# Tuning a minibinder against a bacterial cyclase

The target is a bacterial cyclase: MNRTIIVARIQPDAERAVANVFAASDATSLPRDLGVRHRALYSLQDIYLHVIDFDEDPGVAMRKAVKLPGFRQISEELKPFIKPYDEQRWRTPQDAVANQFYRWSATER

The starting minibinder is: SRERRERVEALAEAFRRRGIPEEDIARLRRLGEEPSPPGDEALARAIVAVAERHRGTFSPRDRIMVEVLEDLARDRKPLEDYLFYFSPSFFI

Here is the predicted structure of the unmutated complex.
């Protein structure tokens, strides 16, 4: 399971609208087409965190996503609500991806 | 359109920040001023050619971008798909 965390800004009171966009999209074949197994959305004030677990390498999913009309559609629908974390620095999707710098897992006994 | 022009500028700036020479940047901007659709194929080809020519300049993290552009060229995708990658709305 490959986890990606996307960091952005969410507009005030937009959580329900954003959740509705993803709920509608997740009811289609799009999550299967991109290999998405789990999705969770978090906000803290204006900070948006999008946690995605992929079946395979997130780079593979990104290469597919750029070509999928369904992904483009949700990207357009989210546009009023989600903005880059740093508009002056953002140029590609990789600029929004959090860097994992530690991981630990408990072993089952 | 204005959005198309903005995305071409975002792409150009992304390349400049990563060390692409100004002459290549100027060429991409010039091609972005051409009428659409007639100029779209030339711009898409130039984007891929510049990225491939300067592949070694990109950090490992940025090479995903080059791979995306190469995939789009291989699949003969329209310019809009190339520019979408540089749109701030491109994310999940």
């Amino acid at each position: 399971m490959n986890r990606t965390i996307i960091v952005a800004r969410i507009q005030p009171d937009a959580e329900r609208a954003v959740a509705n966009v993803f709920a509608a999209s997740d009811a289609t074949s799009l999550p299967r087409d991109l290999g998405v197994r789990h999705r969770a959305l978090y906000s803290l004030q204006d900070i948006y965190l999008h946690v995605i677990d992929f079946d395979e390498d997130p780079g593979v999913a990104m290469r597919k996503a750029v070509k999928l009309p369904g992904f483009r559609q949700i990207s357009e629908e989210l546009k009023p609500f989600i903005k880059p974390y740093d508009e002056q620095r953002w140029r590609t999707p990789q600029d929004a991806v959090a860097n994992q710098f530690y991981r630990w897992s408990a072993t089952e006994r | 359109s204005r959005e198309r022009r903005e995305r071409v500028e975002a792409l150009a700036e992304a390349f400049r920040r990563r060390g692409i020479p100004e002459e290549d940047i100027a060429r991409l901007r010039r091609l972005g001023e051409e009428p659409s659709p007639p100029g779209d194929e030339a711009l898409a080809r130039a984007i891929v050619a510049v990225a491939e020519r300067h592949r070694g300049t990109f950090s490992p993290r940025d090479r995903i971008m080059v791979e995306v552009l190469e995939d789009l060229a291989r699949d003969r995708k329209p310019l809009e798909d190339y520019l979408f990658y540089f749109s701030p709305s491109f994310f999940i």

All structures and changes in binding described here come from computation, not from measurement.

## The binder's tail and neighboring helices

The first candidate is V68E+F86T+S89E. Binder Val68, on helix 4, rests against target Arg63 and Val66, and binder Phe86, on helix 5, lies on target Thr92. In the binder's C-terminal tail, Ser89 meets target Ser75 and Lys79, with a backbone hydrogen bond to the former.

The modelled interaction gets much weaker, and no reliable bound structure emerges. Putting a charge against the target's nonpolar Val66 may be costly, but the three mutations cannot be judged separately.

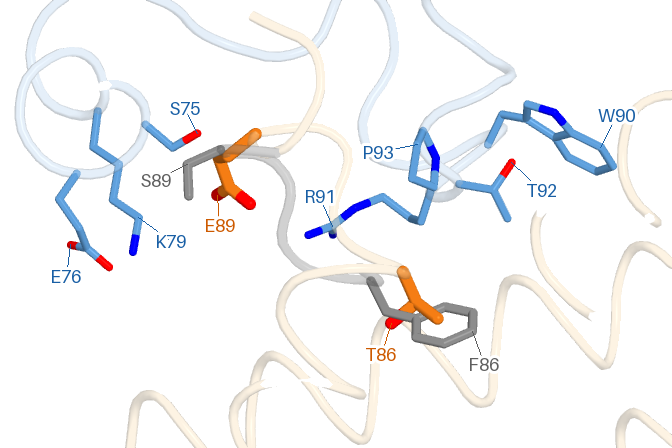
S89E and F86T near target Ser75, Lys79 and Thr92, with old side chains in gray, new ones in orange and target residues in blue. These views use one predicted model apiece and draw its polar contacts as dashes; the text follows the consensus of the predictions, so the two can differ.

Next, S89A alone alters the starting design's serine beside target Ser75 and Lys79. Predicted binding is essentially unchanged, so the starting design remains the current lead. Alanine loses touch with target Lys79 but keeps the backbone hydrogen bond, suggesting that the hydroxyl adds little at this stage.

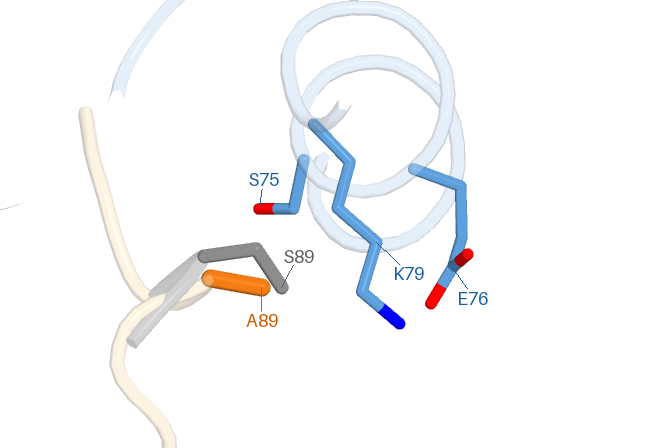
S89A beside target Ser75, Glu76 and Lys79.

E13R+F90K changes binder Glu13, which leans on target Arg91 from helix 1, and the tail's Phe90, which sits among target Met62, Val66, Phe71 and Pro93. This candidate is a poorer predicted binder and cannot be placed with confidence. Burying lysine in such a hydrophobic pocket is a likely penalty, although the new arginine could also repel target Arg91.

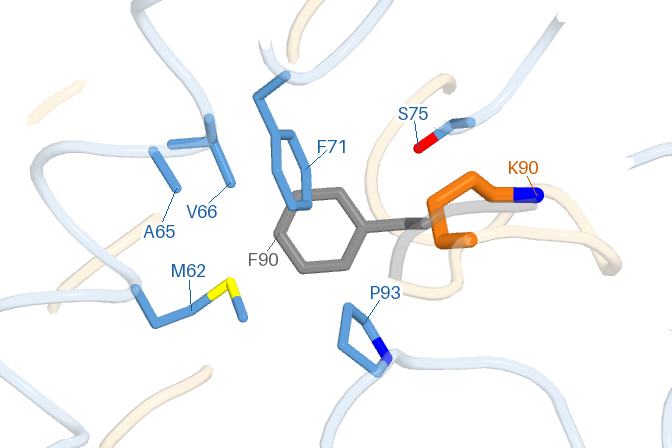
F90K among target Met62, Val66, Phe71 and Pro93.

In A14L+I64Q+L72K, the binder residues replaced are Ala14, against target Arg91; Ile64, grazing target Met62 and Gln94; and Leu72, on target Val66 and Lys67. The combination is disfavored by the calculation. With no dependable complex to inspect, one possible reason is that helix 4 gives up nonpolar surface while bringing a positive charge toward target Lys67.

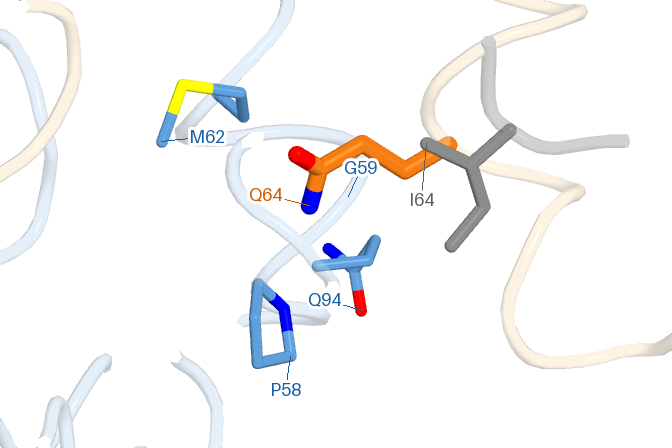
I64Q near target Gly59, Met62 and Gln94.

## Around target Pro93 and Gln94

R61K replaces an arginine on binder helix 4 that hydrogen-bonds to the backbone of target Gln94 and Val97. The mutation is predicted to boost binding, and this candidate becomes the current lead.

Lysine simply rests against target Gln94. Elsewhere, binder Arg18 gains a hydrogen bond to target Thr92, and binder Phe91 reaches target Thr4. The slimmer side chain may let the binder settle in a way that outweighs the lost bonds.

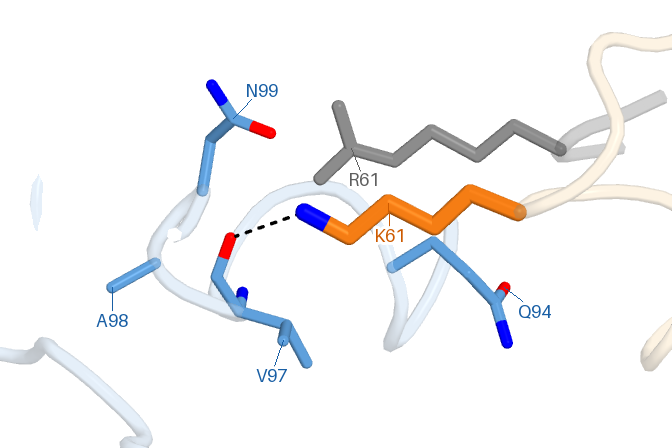
R61K beside target Gln94 and Val97.

Y85W enlarges a ring on binder helix 5 that contacts target Met62 and Pro93. It is expected to hurt binding and is dropped. Tryptophan keeps those partners and adds target Val66 and Thr92, but the salt bridge from binder Glu80 to target Arg72 disappears. Binder Ile64 also leaves target Met62, and binder Ile92 leaves target Leu78. The bigger ring probably gains its local contacts by displacing other parts of the interface.

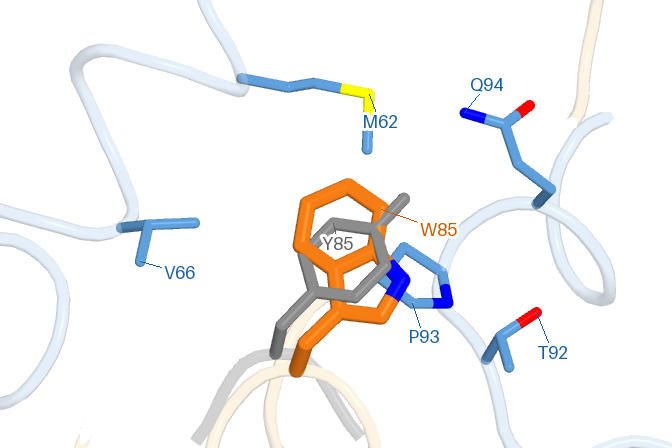
Y85W among target Met62, Val66, Thr92 and Pro93.

## Target Arg63, Lys67 and the Arg91 loop

D71S+D81N+P88G alters three binder residues. Asp71 forms a salt bridge with target Arg63, Asp81 forms one with target Arg72, and Pro88 lies against target Pro84 and Trp90. The modelled interaction gets stronger, and all three mutations enter the current lead.

Binder Ser71 touches target Arg63 and hydrogen-bonds to target Lys67, while binder Asn81 bonds to the backbone of target Val66. The glycine only brushes the proline's former partners. Binder Val68 now reaches target Met62, and binder Tyr85 reaches target Val66. Neutral polar groups may allow closer seating here, though this candidate cannot show which mutation matters most.

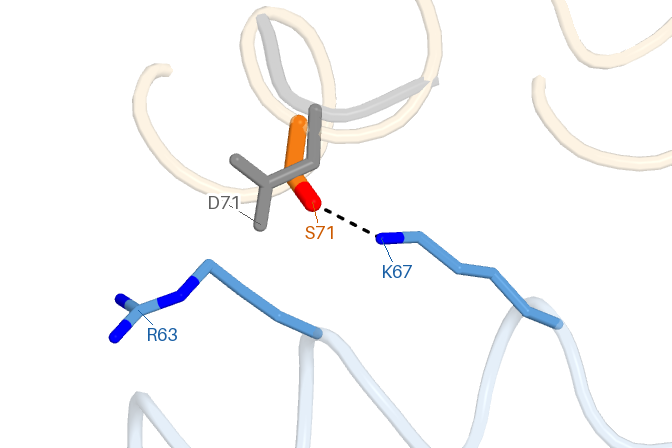
D71S beside target Arg63 and Lys67.

E13Y+S71Y+G88W puts aromatic rings in place of binder Glu13, on target Arg91; binder Ser71, by target Arg63 and Lys67; and binder Gly88, at the edge of target Pro84 and Trp90. The result is a far poorer predicted binder with no trustworthy bound arrangement. Crowding at the two small residues is plausible, as is loss of the serine's hydrogen bond.

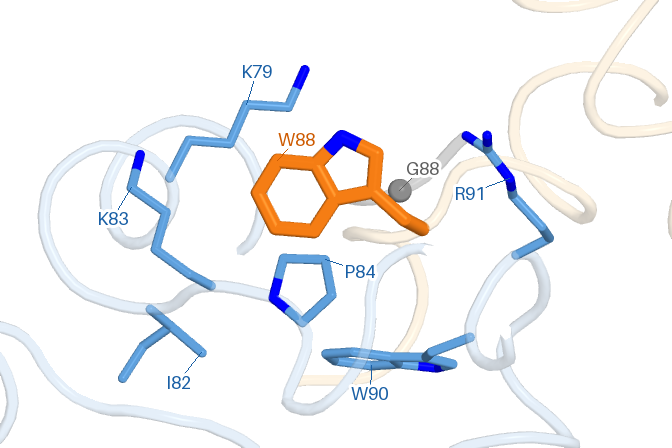
G88W near target Lys79, Pro84 and Trp90.

The next candidate is R17E+M65Y+I92W. Binder Arg17 skims target Gln88 and Arg91, and binder Met65 skims target Thr92. The binder's terminal Ile92 contacts target Phe71 and makes a backbone hydrogen bond to target His50, in a strand. The calculation strongly disfavors this set and finds no convincing complex. Tryptophan may be too large for the space beside the strand, but the other mutations could contribute.

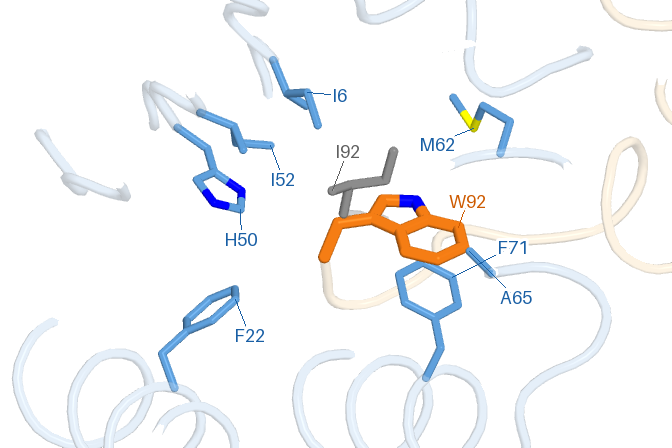
I92W, laid onto the earlier design's pose, among target Ile6, His50, Ile52 and Phe71.

R17A trims the same helix 1 arginine at the fringe of target Gln88 and Arg91. This is expected to help, and it joins the current lead. Alanine makes only glancing contact with target Arg91, while binder Ser89 gains another hydrogen bond to target Ser75. Removing a positive charge near a target arginine likely eases repulsion. Glutamate might have done so too, but its companion mutations could have masked any benefit.

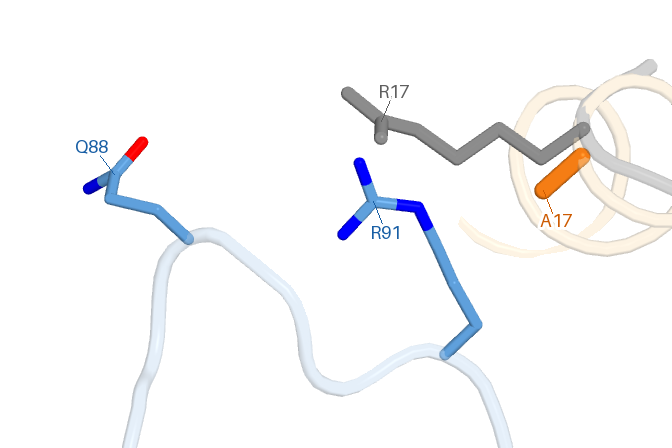
R17A near target Gln88 and Arg91.

## Binder helix 4

E67K reverses the charge of a binder glutamate that pairs with target Arg63. It is predicted to diminish binding sharply, and the binder no longer has a well-defined position. The likely cause is that a salt bridge gives way to repulsion on a positively charged stretch of the target.

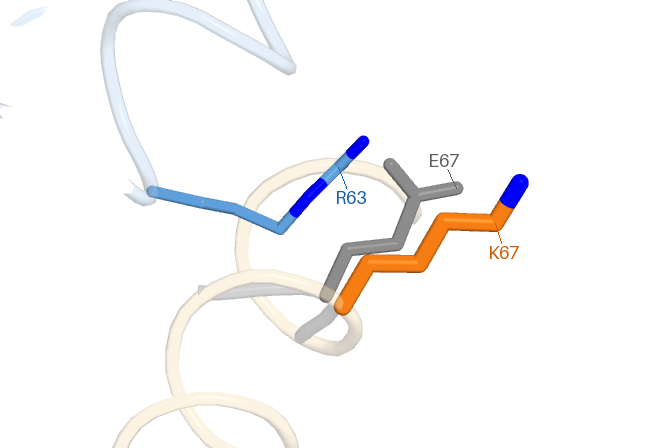
E67K, laid onto the earlier design's pose, beside target Arg63.

With L72F, a ring replaces the binder leucine lying on target Val66 and Lys67. The modelled interaction gets much weaker. Phenylalanine keeps both neighbors, yet binder Val68 loses target Met62, binder Phe84 loses target Val66, and binder Ser89 loses its backbone bond to target Ser75. The rigid ring appears to shift the binder, so hydrophobic character alone does not seem sufficient here.

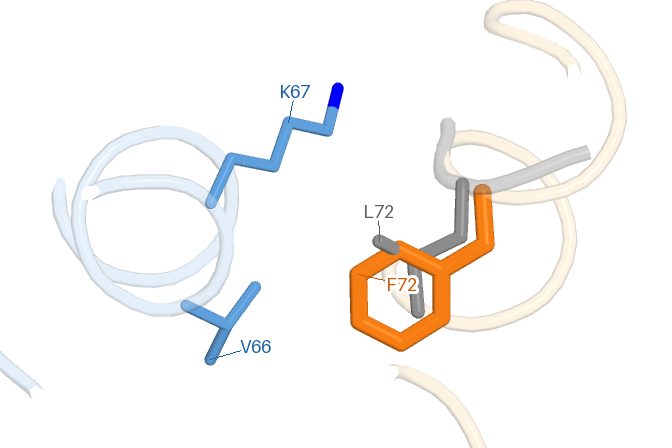
L72F against target Val66 and Lys67.

## The tail and the hydrophobic pocket

G88V adds a branched side chain where the binder's glycine lightly meets target Pro84 and Trp90. The candidate is a poorer predicted binder than the current lead. Valine contacts target Phe71 and Pro93 instead, while binder Phe90 loses target Ala65 and Val66, and binder Ser89 loses a hydrogen bond to target Ser75. Valine seems to rearrange the tail, whose bend may be easier to form with glycine or the original proline.

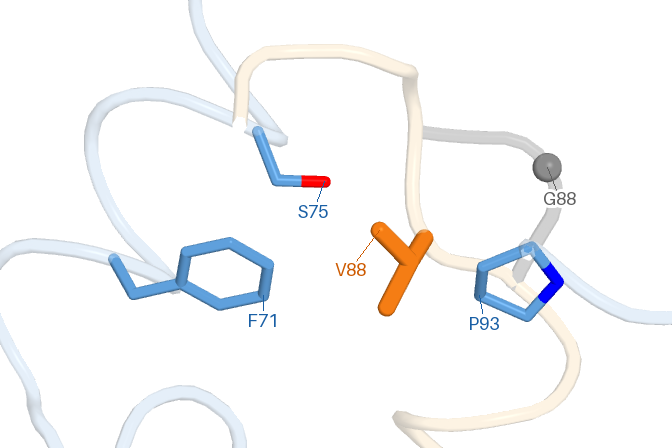
G88V near target Phe71, Ser75 and Pro93, with the old binder laid onto the new pose.

F58W+I92V combines two binder loop mutations. Phe58 has no consistent target partner, whereas Ile92 now lies against target Leu78 and Ile82 and makes backbone hydrogen bonds to target Tyr48 and His50. The pair is favored by the calculation and is carried forward.

Valine preserves those terminal interactions, tryptophan finds no steady partner either, and binder Tyr85 loses contact with target Thr92. The contacts do not explain the gain, and neither mutation can be credited alone.

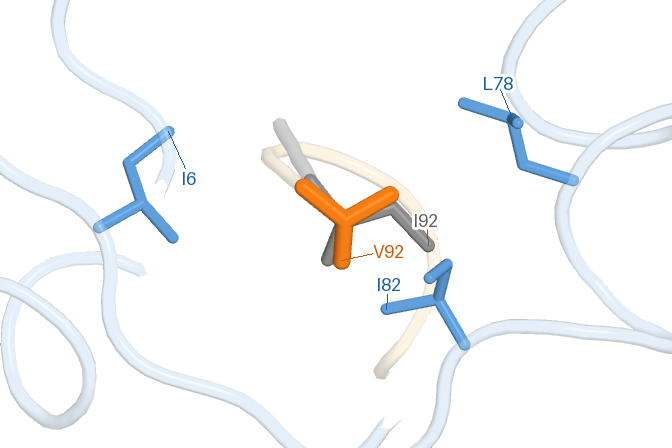
I92V beside target Ile6, Leu78 and Ile82.

F90Q substitutes an amide for the binder ring nestled among target Met62, Ala65, Val66, Phe71 and Pro93. The change is predicted to diminish binding. Glutamine only grazes target Phe71, Ser75 and Pro93, and binder Ser89 loses its hydrogen bonds to target Ser75. Like the earlier candidate with lysine here, this suggests that the pocket needs a large nonpolar occupant to hold the tail in place.

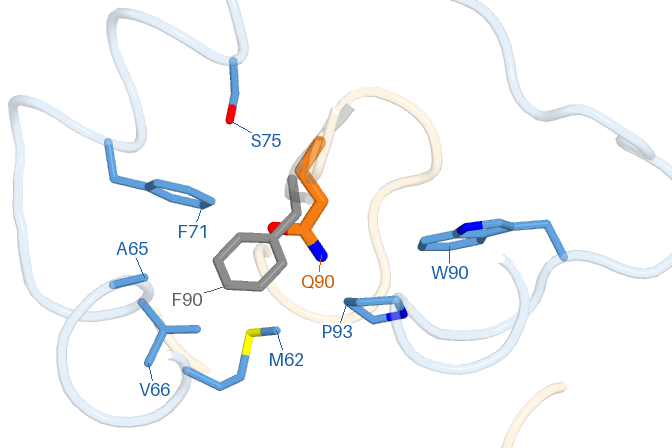
F90Q among target Met62, Val66, Phe71 and Pro93.

## The target surface from Arg63 to Arg72

K77R exchanges one basic residue for another in a binder loop that touches target Lys67. The modelled interaction stays about as strong, and the current lead keeps its lysine. Arginine makes the same contact, so the shape of the charged group probably matters little.

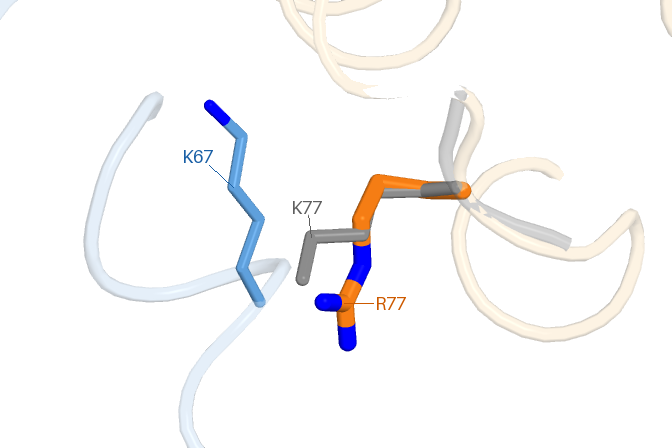
K77R beside target Lys67.

A14T+L72F+F84V changes binder Ala14, on target Arg91; binder Leu72, on target Val66 and Lys67; and binder Phe84, which spans target Val66, Phe71, Arg72 and Ser75. Together they are expected to hurt binding badly.

The first two positions keep their partners, but the new valine reaches only target Arg72, and binder Asn81 loses its bond to target Val66. Shrinking the ring plausibly leaves a gap. However, L72F already caused a large predicted loss alone, so the cost of F84V is uncertain.

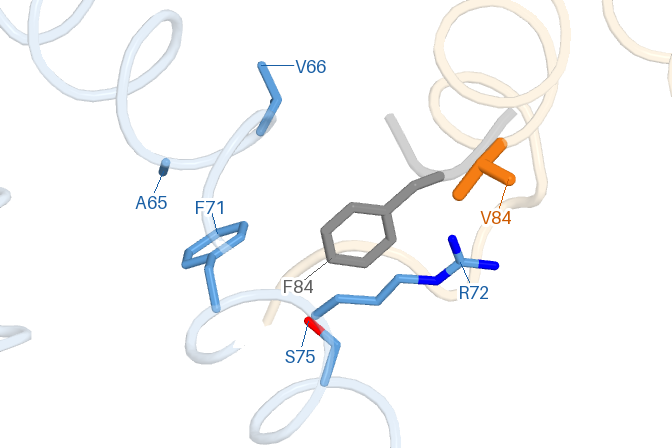
F84V near target Val66, Phe71, Arg72 and Ser75.

S71D restores the original aspartate where the binder's serine touches target Arg63 and hydrogen-bonds to target Lys67. The reversal is disfavored by the calculation, so serine stays. Aspartate still touches target Arg63 and even forms a salt bridge with target Lys67. That attraction may not repay the cost of stripping water from a carboxylate and placing it between binder Glu67 and Asp75.

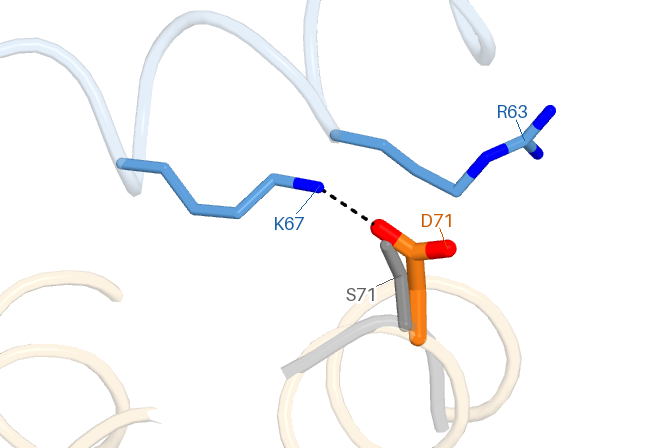
S71D beside target Arg63 and Lys67.

## The whole interface

The best design carries R17A+F58W+R61K+D71S+D81N+P88G+I92V and is a far better predicted binder than the start.

Its sequence is: SRERRERVEALAEAFRARGIPEEDIARLRRLGEEPSPPGDEALARAIVAVAERHRGTWSPKDRIMVEVLESLARDRKPLENYLFYFSGSFFV

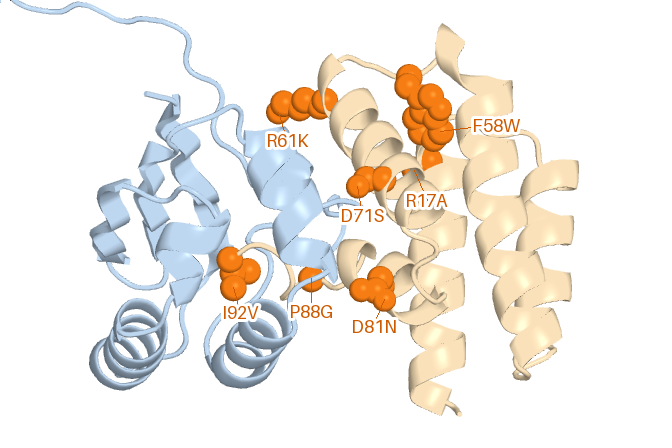
The final complex, with the target in pale blue, the binder in pale orange and side chains that differ from the start as orange spheres.

The predictions favor a closely fitted nonpolar center over target Met62, Val66, Phe71 and Pro93. The binder supplies it with aliphatic Val68 and Leu72 and aromatic Phe84, Tyr85, Phe90 and Phe91. Single mutations most directly support leucine at 72, tyrosine at 85 and phenylalanine at 90. In the preferred tail, binder Gly88 precedes backbone hydrogen bonds from binder Ser89 to target Ser75 and from the binder's compact Val92 to target Tyr48 and His50.

Around this center, the favored design pairs binder Glu67, Asp75 and Glu80 with target Arg63, Lys67 and Arg72, respectively. More acid is not always better, since neutral serine beats aspartate at binder position 71. The predictions also prefer alanine at binder position 17 and lysine at 61, while the binder's Trp58, Asn81, Gly88 and Val92 improve on the starting residues only as parts of combinations, with their individual shares unknown.

The calculations argue against a positive charge facing target Arg63 or at binder position 17, a polar residue at binder position 90, and added bulk at binder positions 72, 85 and 88. Against this target, a larger side chain can keep or add contacts of its own and still weaken predicted binding, apparently by disturbing the fit elsewhere.